Student: The target is basic phospholipase A2 1 from Naja melanoleuca.

Target sequence: NLYQFKNMIHCTVPNRPWWHFANYGCYCGRGGKGTPVDDLDRCCQIHDKCYDEAEKISGCWPYIKTYTYESCQGTLTCKDGGKCAASVCDCDRVAANCFARATYNDKNYNIDFNARCQ

Starting antibody Fv, numbered sequentially along each chain: VH: EVQLVESGGGLVKPGGSLRLSCAASGFTFSSYYMHWVRQTPEKRLEWVATINDDGSSTYFPDSVKGRFTISRDNAKNSLYLQMNSLRAEDTAVYYCARWGGDDSDSDGDDSDVWGQGTTVTVSS VL: DIVMTQTPLSLSVTPGQPASISCKSSQRLVFLKGILELNWYLQKPGQSPQLLIYYASIRASGVPDRFSGSGSGTDFTLKISRVEAEDVGVYYCMQDFRYPFTFGGGTKVEIK

This is the structural model for those sequences.
């Protein structure tokens, strides 16, 4: 669920609050359109697509599906065997690690979506 | 049946301490964030504390930070709130809550679960 | 901190009539893929709060379809299409977008 994803972000990017990733580029907390503006935005695009694929699983809604994972005391590790929980957890794990590797460009926070994300 | 049951409320003098407990059942407790929310005599709801799945991260509003601690024991399906340096303003009904989630291993509604509340009165 | 402002403070409604409650946040509550992190609770007399609406517009399991929610970033509305006697209580909006999580001041709904 989104509480768990926010925790993963906190674990992998402890120096930046998760809500900074809620209004970044074209895909991070945005409508999801156009060319990603940088590598961080591409992390969000991939996560958006990962959620779209998980939603094709019957009864699977990533925003509320609770999964089991190993948290900040080590490497993020998904522990579920069920299709929905395993898929959503993997989406979130990959994105959180992707955020940690990408550079955060302050200029790409809160960009003009209509002008830049067509 | 998903259930949360608070205990440990009571009357305490200003400056005193009290420990609240919350017993969880009917869901995979270790998979969820847990929260404490209080309701004042004026019926305002105030978030008090959050603890993540494994207890590695805790969060508090400024009004209780440094005075309150939240902890959990996932082996015992139990959540705790330690309240120190209590003030009259801390008088409230304290709820434990599980917010969000859909746990397919559960029989109940996985949206939100709140306990019945336990009353804390801070008075001379 | 995100301030949540509810209006009105109270409503007195004739049974069968509609009711509308407004909640305004001091900041946008938008997260992944445009999801609005705004929740509505009902606290019936003598009970704990119960979730009615999450993500601004989605009814929680078991909530009647006469309840509906809508919103756009900072402005949110809860509507009850036909108020029934069991709908009496205090309604709260809440944001879980960022810490500290904050509630609106509540709207008391009574039957006239």
């Amino acid at each position: 669920n989104l509480y768990q994803f926010k925790n993963m972000i906190h674990c992998t990017v402890p120096n930046r609050p998760w809500w900074h990733f809620a209004n970044y580029g074209c895909y991070c907390g945005r409508g999801g359109k156009g060319t990603p503006v940088d590598d961080l935005d591409r992390c969000c695009q991939i996560h958006d697509k990962c959620y779209d694929e998980a939603e094709k699983i019957s009864g699977c809604w990533p925003y509320i599906k609770t999964y089991t994972y190993e948290s900040c005391q080590g490497t993020l590790t998904c522990k579920d065997g069920g299709k929905c929980a395993a898929s959503v957890c993997d989406c979130d794990r990959v994105a959180a690690n992707c955020f940690a590797r990408a550079t955060y460009n302050d200029k790409n926070y809160n960009i003009d979506f209509n002008a830049r994300c067509q | 049946e998903v259930q949360l049951v608070e205990s440990g409320g009571g009357l305490v003098k200003p400056g005193g301490s009290l420990r609240l407990s919350c017993a969880a059942s009917g869901f995979t407790f270790s998979s969820y964030y847990m929260h404490w929310v209080r309701q004042t005599p004026e019926k305002r709801l105030e978030w008090v504390a959050t603890i993540n799945d494994d207890g590695s991260s805790t969060y508090f509003p400024d009004s209780v930070k440094g005075r309150f601690t939240i902890s959990r024991d996932n082996a015992k399906n139990s959540l705790y709130l330690q309240m120190n340096s209590l003030r009259a303003e801390d008088t409230a009904v304290y709820y434990c809550a599980r917010w969000g989630g859909d746990d397919s291993d559960s029989d109940g509604d996985d949206s939100d679960v709140w306990g019945q509340g336990t009353t804390v009165t801070v008075s001379s | 901190d995100i301030v949540m402002t509810q209006t009105p403070l109270s409503l007195s409604v004739t049974p069968g009539q509609p009711a509308s409650i407004s909640c305004k946040s001091s900041q946008r509550l938008v997260f992944l893929k445009g999801i609005l992190e705004l929740n509505w609770y009902l606290q019936k007399p003598g009970q704990s709060p119960q979730l009615l609406i999450y993500y601004a517009s989605i009814r929680a399991s078991g909530v009647p379809d006469r309840f509906s929610g809508s919103g756009s970033g900072t402005d949110f509305t809860l509507k009850i299409s036909r108020v029934e006697a069991e709908d009496v209580g205090v309604y709260y909006c809440m944001q879980d977008f960022r810490y500290p999580f904050t509630f609106g001041g509540g709207t008391k709904v009574e039957i006239k």

Tutor: Every structure and every effect on binding discussed here is computed, not measured.

Student: What does VH D53E do?

Tutor: Predicted affinity increases slightly, and this design becomes the template. In CDR-H2, VH Asp53 only grazes target Gln4 and Tyr69, whereas glutamate hydrogen-bonds to that glutamine. The charge is unchanged, so the extra reach probably explains the gain.

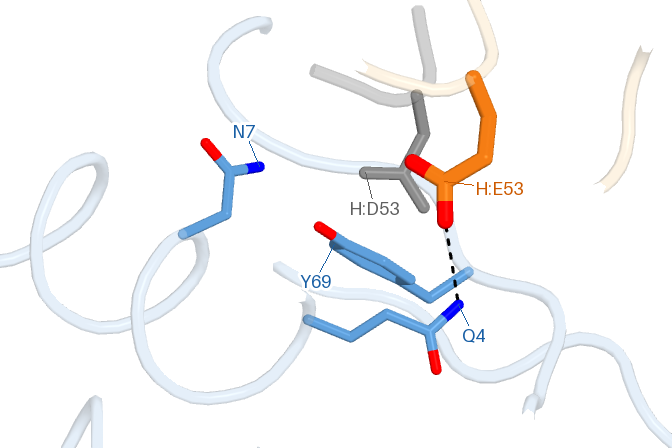
VH D53E is shown with the old side chain gray, the new one orange, and target Gln4, Asn7 and Tyr69 blue. Only one of the repeated predictions is pictured each time, with dashes for its possible hydrogen bonds; the text follows the consensus of the predictions, so the two can differ.

Student: With that swap carried forward, what about VL V30S+Y55K?

Tutor: The modelled interaction gets far weaker, and no reliable binding geometry emerges. In the template, VL Val30 is peripheral, but VL Tyr55 in CDR-L2 lies against target Leu2, Trp61 and Tyr63. Putting a charge into that hydrophobic patch is the likelier problem, though the swaps are not separated.

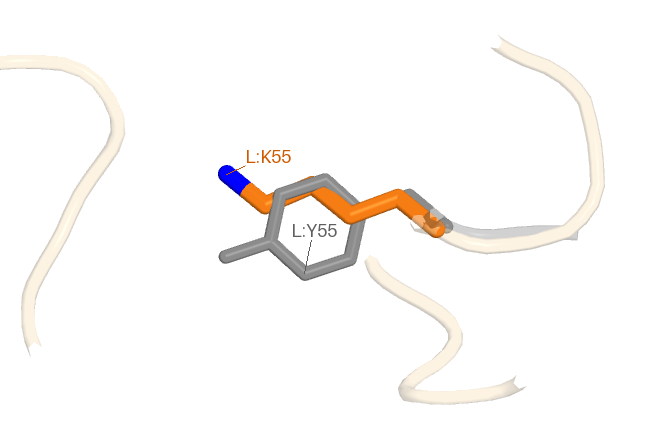
VL Y55K is shown with the old binder laid onto the new pose and no target residue close enough to draw.

Student: How does VL L32V+R98Q fare?

Tutor: It is predicted to be tolerated, without gain, so the template stays. In CDR-L1, VL Val32 keeps leucine's contacts with target Phe5, His47, Tyr51 and Tyr63 and adds Leu2, suggesting that a smaller hydrophobic group fits. In CDR-L3, VL Gln98 retains target Trp19 but loses Trp18.

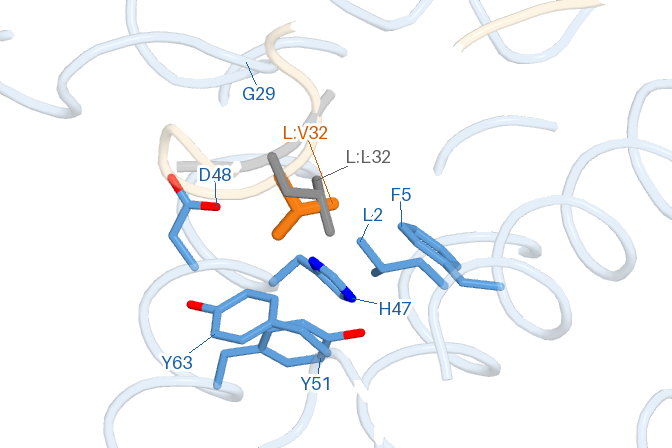
VL L32V is shown among target Leu2, Phe5, His47, Tyr51 and Tyr63.

Student: And VL L32H+K33W?

Tutor: It underperforms badly in silico and cannot be placed with confidence. It replaces both the leucine among the target's aromatic rings and the lysine that forms a salt bridge with target Asp52. Added bulk, altered polarity or lost charge could each contribute.

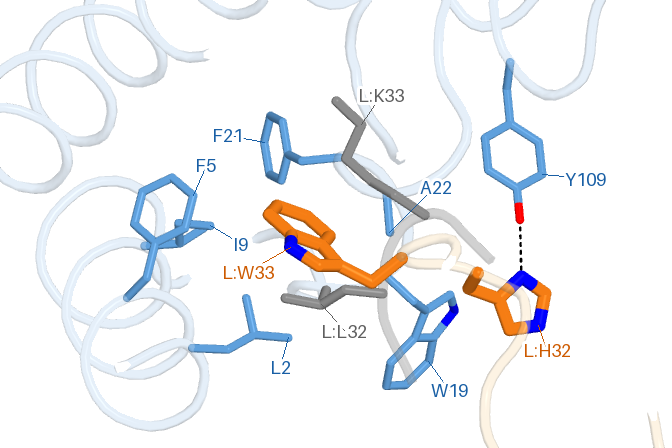
VL L32H+K33W is shown near target Leu2, Phe5, Trp19 and Phe21, with the old binder laid onto the new pose.

Student: What happens with VL K33R+F101L?

Tutor: Predicted affinity decreases. VL Arg33 keeps the salt bridge to target Asp52, adds one to Glu55 and hydrogen-bonds to Tyr63. However, VL Phe101 in CDR-L3 rests against target Tyr3, which leucine scarcely reaches. Losing that aromatic contact may outweigh the new polar ones, although VH contacts also shift.

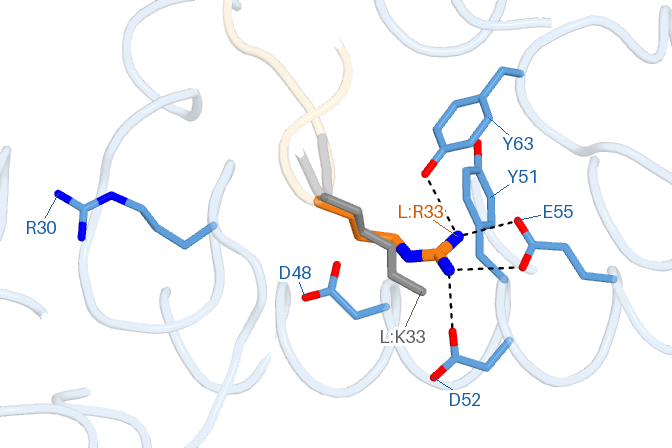
VL K33R is shown with target Asp48, Tyr51, Asp52, Glu55 and Tyr63.

Student: What about VH Y33T + VL R98Q?

Tutor: Predicted affinity is essentially unchanged, and neither swap is kept. VH Tyr33 in CDR-H1 lies against target Tyr3 and hydrogen-bonds to its backbone; threonine bonds to target Asn7 instead, perhaps compensating. VL Gln98 again holds target Trp19 without Trp18.

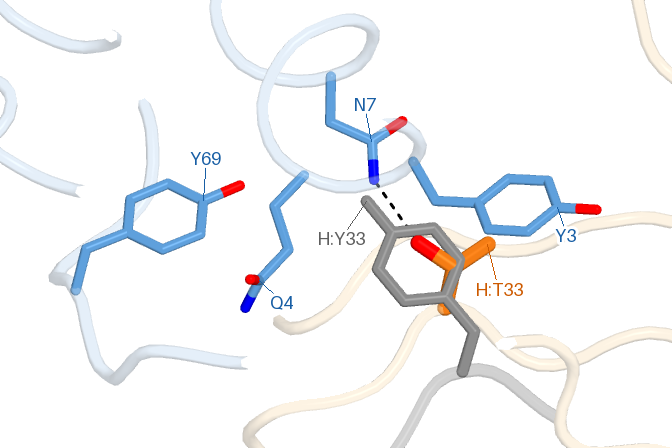
VH Y33T is shown beside target Tyr3, Gln4, Asn7 and Tyr69.

Student: And VL F97L alone?

Tutor: It performs about like the template in silico and is not adopted. VL Phe97's packing against target Trp19 and Ala22 gives way to a hydrogen bond from the leucine's backbone to target Trp18. With contacts rearranging elsewhere too, this ring seems replaceable.

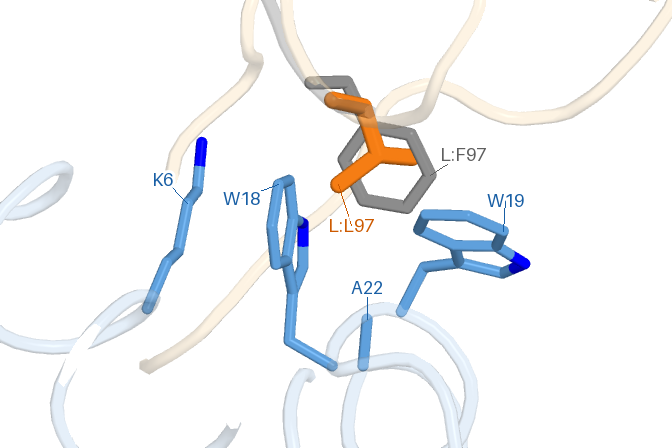
VL F97L is shown with target Lys6, Trp18, Trp19 and Ala22.

Student: What comes of VH E53D+G101A?

Tutor: The pair is predicted to be damaging. Returning to VH Asp53 removes the hydrogen bond to target Gln4. In CDR-H3, VH Ala101 has little contact, like the glycine, but neighbouring VH Asp102 loses its backbone bond to target Ile64. Alanine may restrict the loop's shape, though either swap could contribute.

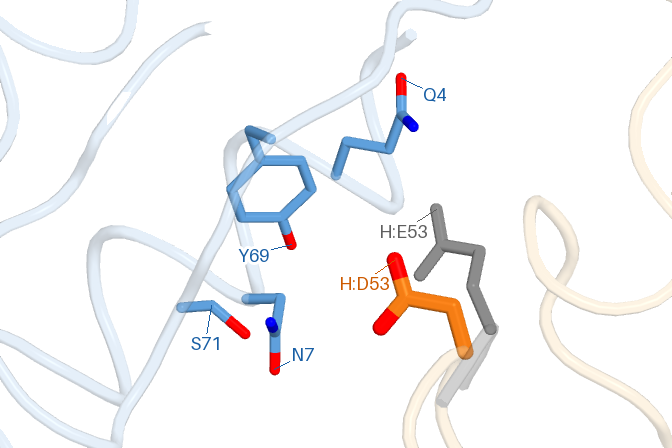
VH E53D is shown near target Gln4, Asn7, Tyr69 and Ser71.

Student: How about VL F31Y?

Tutor: The modelled interaction gets weaker. VL Phe31 nestles among target Leu2, Phe5, Lys6, Trp18 and Ala22. Tyrosine loses the Phe5 contact, and VH hydrogen bonds rearrange. This largely nonpolar pocket probably accommodates a hydroxyl poorly.

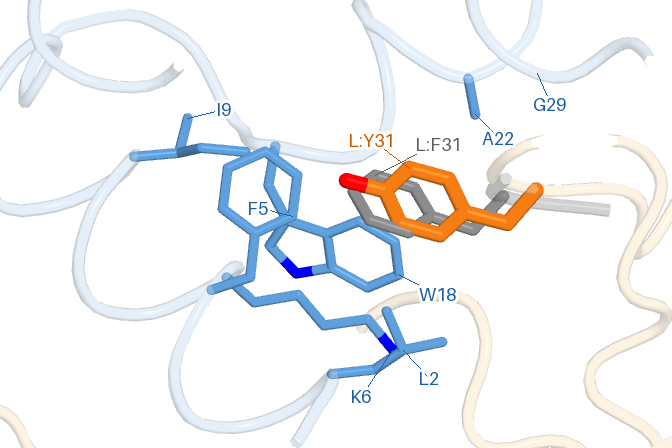
VL F31Y is shown among target Leu2, Phe5, Lys6, Trp18 and Ala22.

Student: What does VL R98V do?

Tutor: Predicted affinity decreases slightly. Valine touches target Trp18 and Trp19 just as arginine does, so the local contacts do not explain the difference.

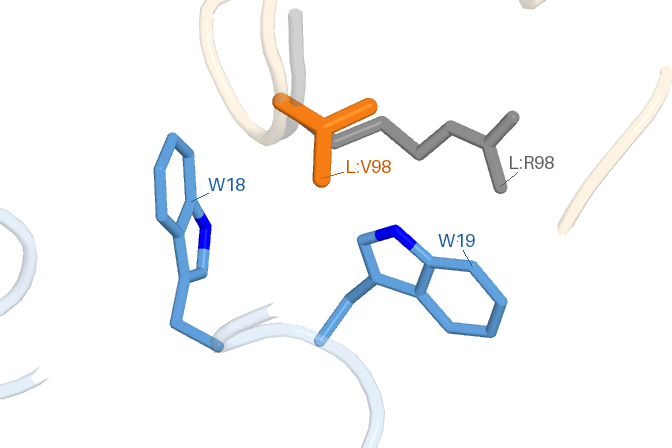
VL R98V is shown beside target Trp18 and Trp19.

Student: And VL L32G+K33N?

Tutor: The pair is predicted to be tolerated, with no advantage, so the template stands. Leucine's packing and lysine's salt bridge disappear, but VL Gly32 makes backbone hydrogen bonds with target Gly29 and Arg30, while VL Asn33 bonds to target Tyr63. Small residues may permit an alternative fit that histidine and tryptophan together do not.

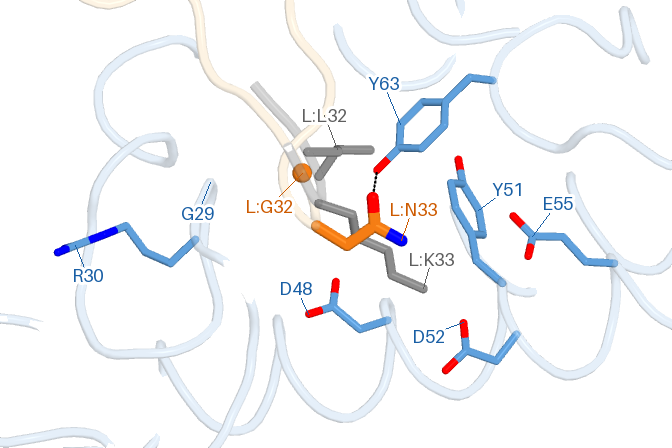
VL L32G+K33N is shown with target Gly29, Arg30, Asp48, Asp52 and Tyr63.

Student: What is the effect of VH D103Y?

Tutor: The modelled interaction is about as strong as before, and the swap is dropped. VH Asp103 only brushes target Lys65, and tyrosine finds no consistent partner, so this side chain probably contributes little.

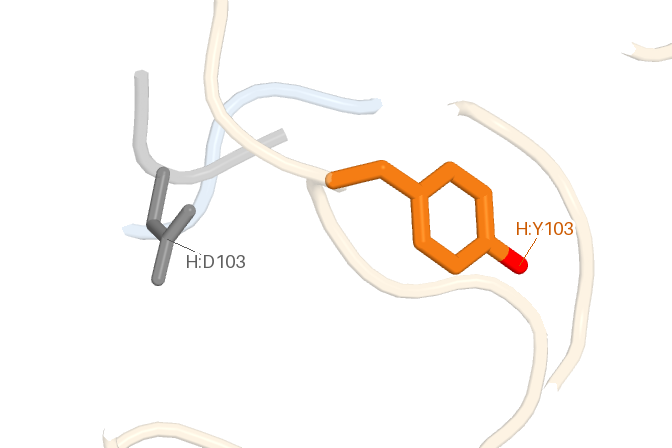
VH D103Y is shown with the old binder laid onto the new pose and no target residue near enough to draw.

Student: How does VH Y33D + VL F31V fare?

Tutor: Predicted affinity decreases sharply, leaving no trustworthy model of the complex. The design removes both the VH ring against target Tyr3 and the VL ring beside target Leu2 and Phe5. Since a design with VH Thr33 is tolerated, the new charge or an underfilled pocket around VL Val31 seems likelier to blame than loss of the tyrosine itself.

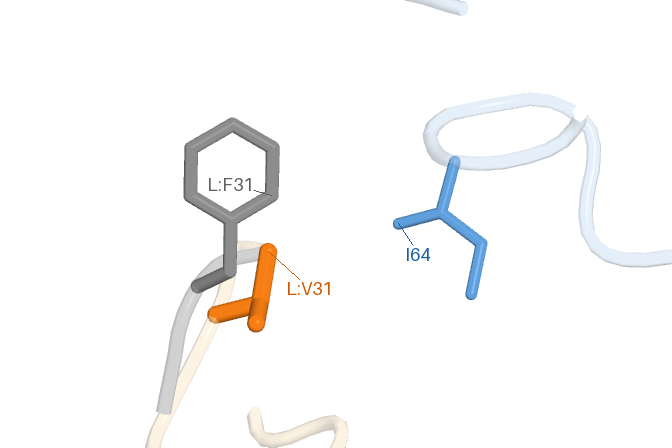
VL F31V is shown near target Ile64, with the old binder laid onto the new pose.

Student: What about VH E53D + VL F101Y?

Tutor: It roughly matches the template in silico and is not kept. VH Asp53 trades the hydrogen bond to target Gln4 for bonding and packing with target Tyr69, while VL Tyr101 loses most of its hold on target Tyr3. New contacts, including VH Tyr32 against target Thr66, may offset those losses.

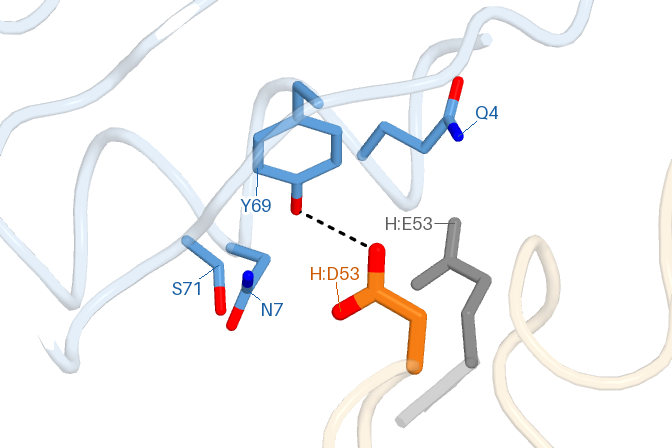
VH E53D is shown with target Gln4, Asn7, Tyr69 and Ser71.

Student: And VL R28Y+Y55F?

Tutor: It outperforms the template in silico and replaces it. VL Phe55 gives up tyrosine's hydrogen bond to the backbone of target Tyr63, but keeps the packing with target Leu2, Trp61 and Tyr63 and adds Ile64. VL Arg28 is marginal and its replacement has no stable contact, yet nearby VL Val30 and Lys33 now engage target Gly29. A better hydrophobic match, a resettled CDR-L1, or both could be responsible.

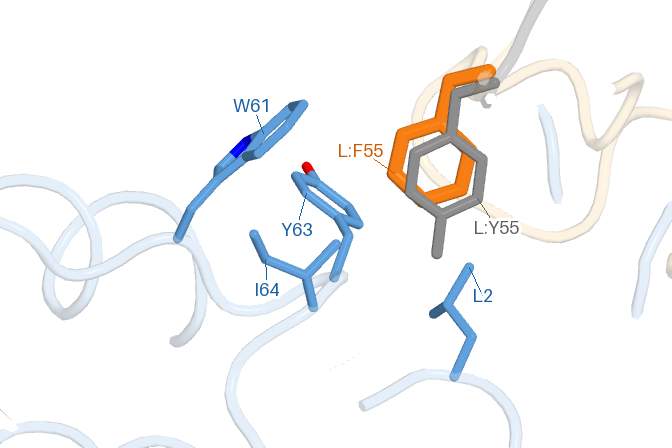
VL Y55F is shown against target Leu2, Trp61, Tyr63 and Ile64.

Student: On that template, what does VH D102Y + VL K33R do?

Tutor: The pair is predicted to be slightly advantageous and is carried forward. VH Tyr102 lies against target Ile64, replacing aspartate's backbone hydrogen bonds with target Ile64 and Thr66. VL Arg33 keeps lysine's contacts and adds a salt bridge to target Glu55, plus hydrogen bonds to target Tyr63 and the Asp48 backbone. Its broad, positive guanidinium group plausibly suits this acidic patch, but it is never tried alone, and it underperforms in silico alongside VL F101L.

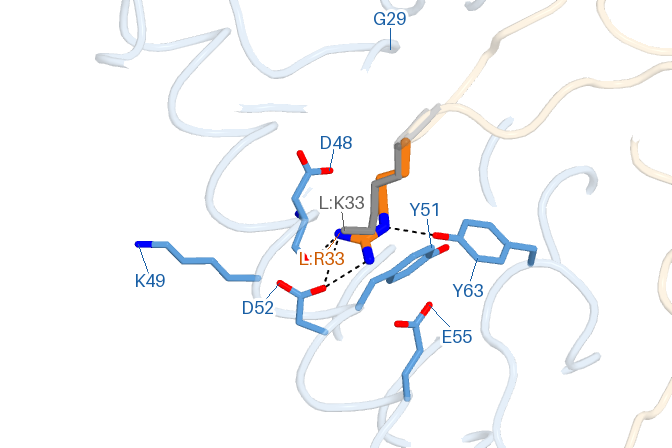
VL K33R is shown among target Gly29, Asp48, Tyr51, Asp52, Glu55 and Tyr63.

Student: Which design is best overall?

Tutor: The one combining VH D53E+D102Y with VL R28Y+K33R+Y55F. It far outperforms the start in silico, and its interface is confidently predicted.

Its sequence is: VH: EVQLVESGGGLVKPGGSLRLSCAASGFTFSSYYMHWVRQTPEKRLEWVATINEDGSSTYFPDSVKGRFTISRDNAKNSLYLQMNSLRAEDTAVYYCARWGGYDSDSDGDDSDVWGQGTTVTVSS VL: DIVMTQTPLSLSVTPGQPASISCKSSQYLVFLRGILELNWYLQKPGQSPQLLIYFASIRASGVPDRFSGSGSGTDFTLKISRVEAEDVGVYYCMQDFRYPFTFGGGTKVEIK

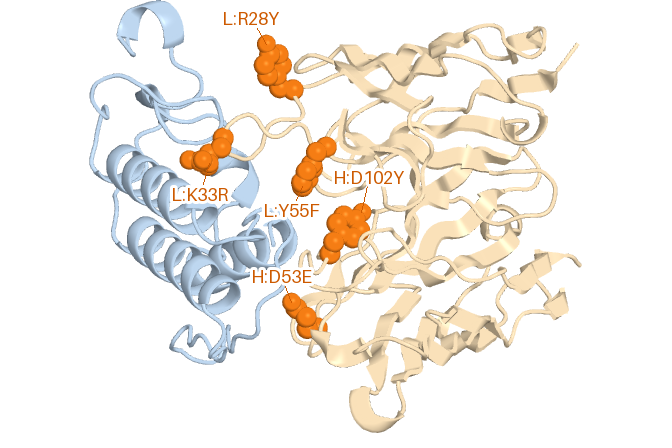
The final complex is shown with the target pale blue, the binder pale orange and the side chains that differ from the start as orange spheres.

Student: So what does this target want from a binder?

Tutor: The predictions favor hydrophobic packing, much of it from VL. Phenylalanine suits VL position 31, beside target Leu2, Phe5 and Trp18, and an aromatic ring suits VL position 55, against target Trp61 and Tyr63. Leucine or valine fits VL position 32, with lysine or arginine at VL position 33 facing the acidic patch around target Asp52, although a glycine and asparagine pair is a tolerated alternative.

They also favor surrounding target Tyr3, as VH Tyr33, VH His35, VL Asp96 and VL Phe101 do, and modestly prefer glutamate at VH position 53 to reach target Gln4. The best model retains VL Glu37's salt bridge to target Lys6, which no swap tests. VL position 97 and VH position 103 appear more forgiving.

The predictions argue against a hydroxyl on VL Phe31 and, mildly, valine at VL position 98. On the evidence of paired swaps only, they also discourage charges at VL position 55 or VH position 33, bulky rings at VL positions 32 and 33, smaller aliphatic replacements for VL Phe31 or Phe101, and alanine in place of VH Gly101.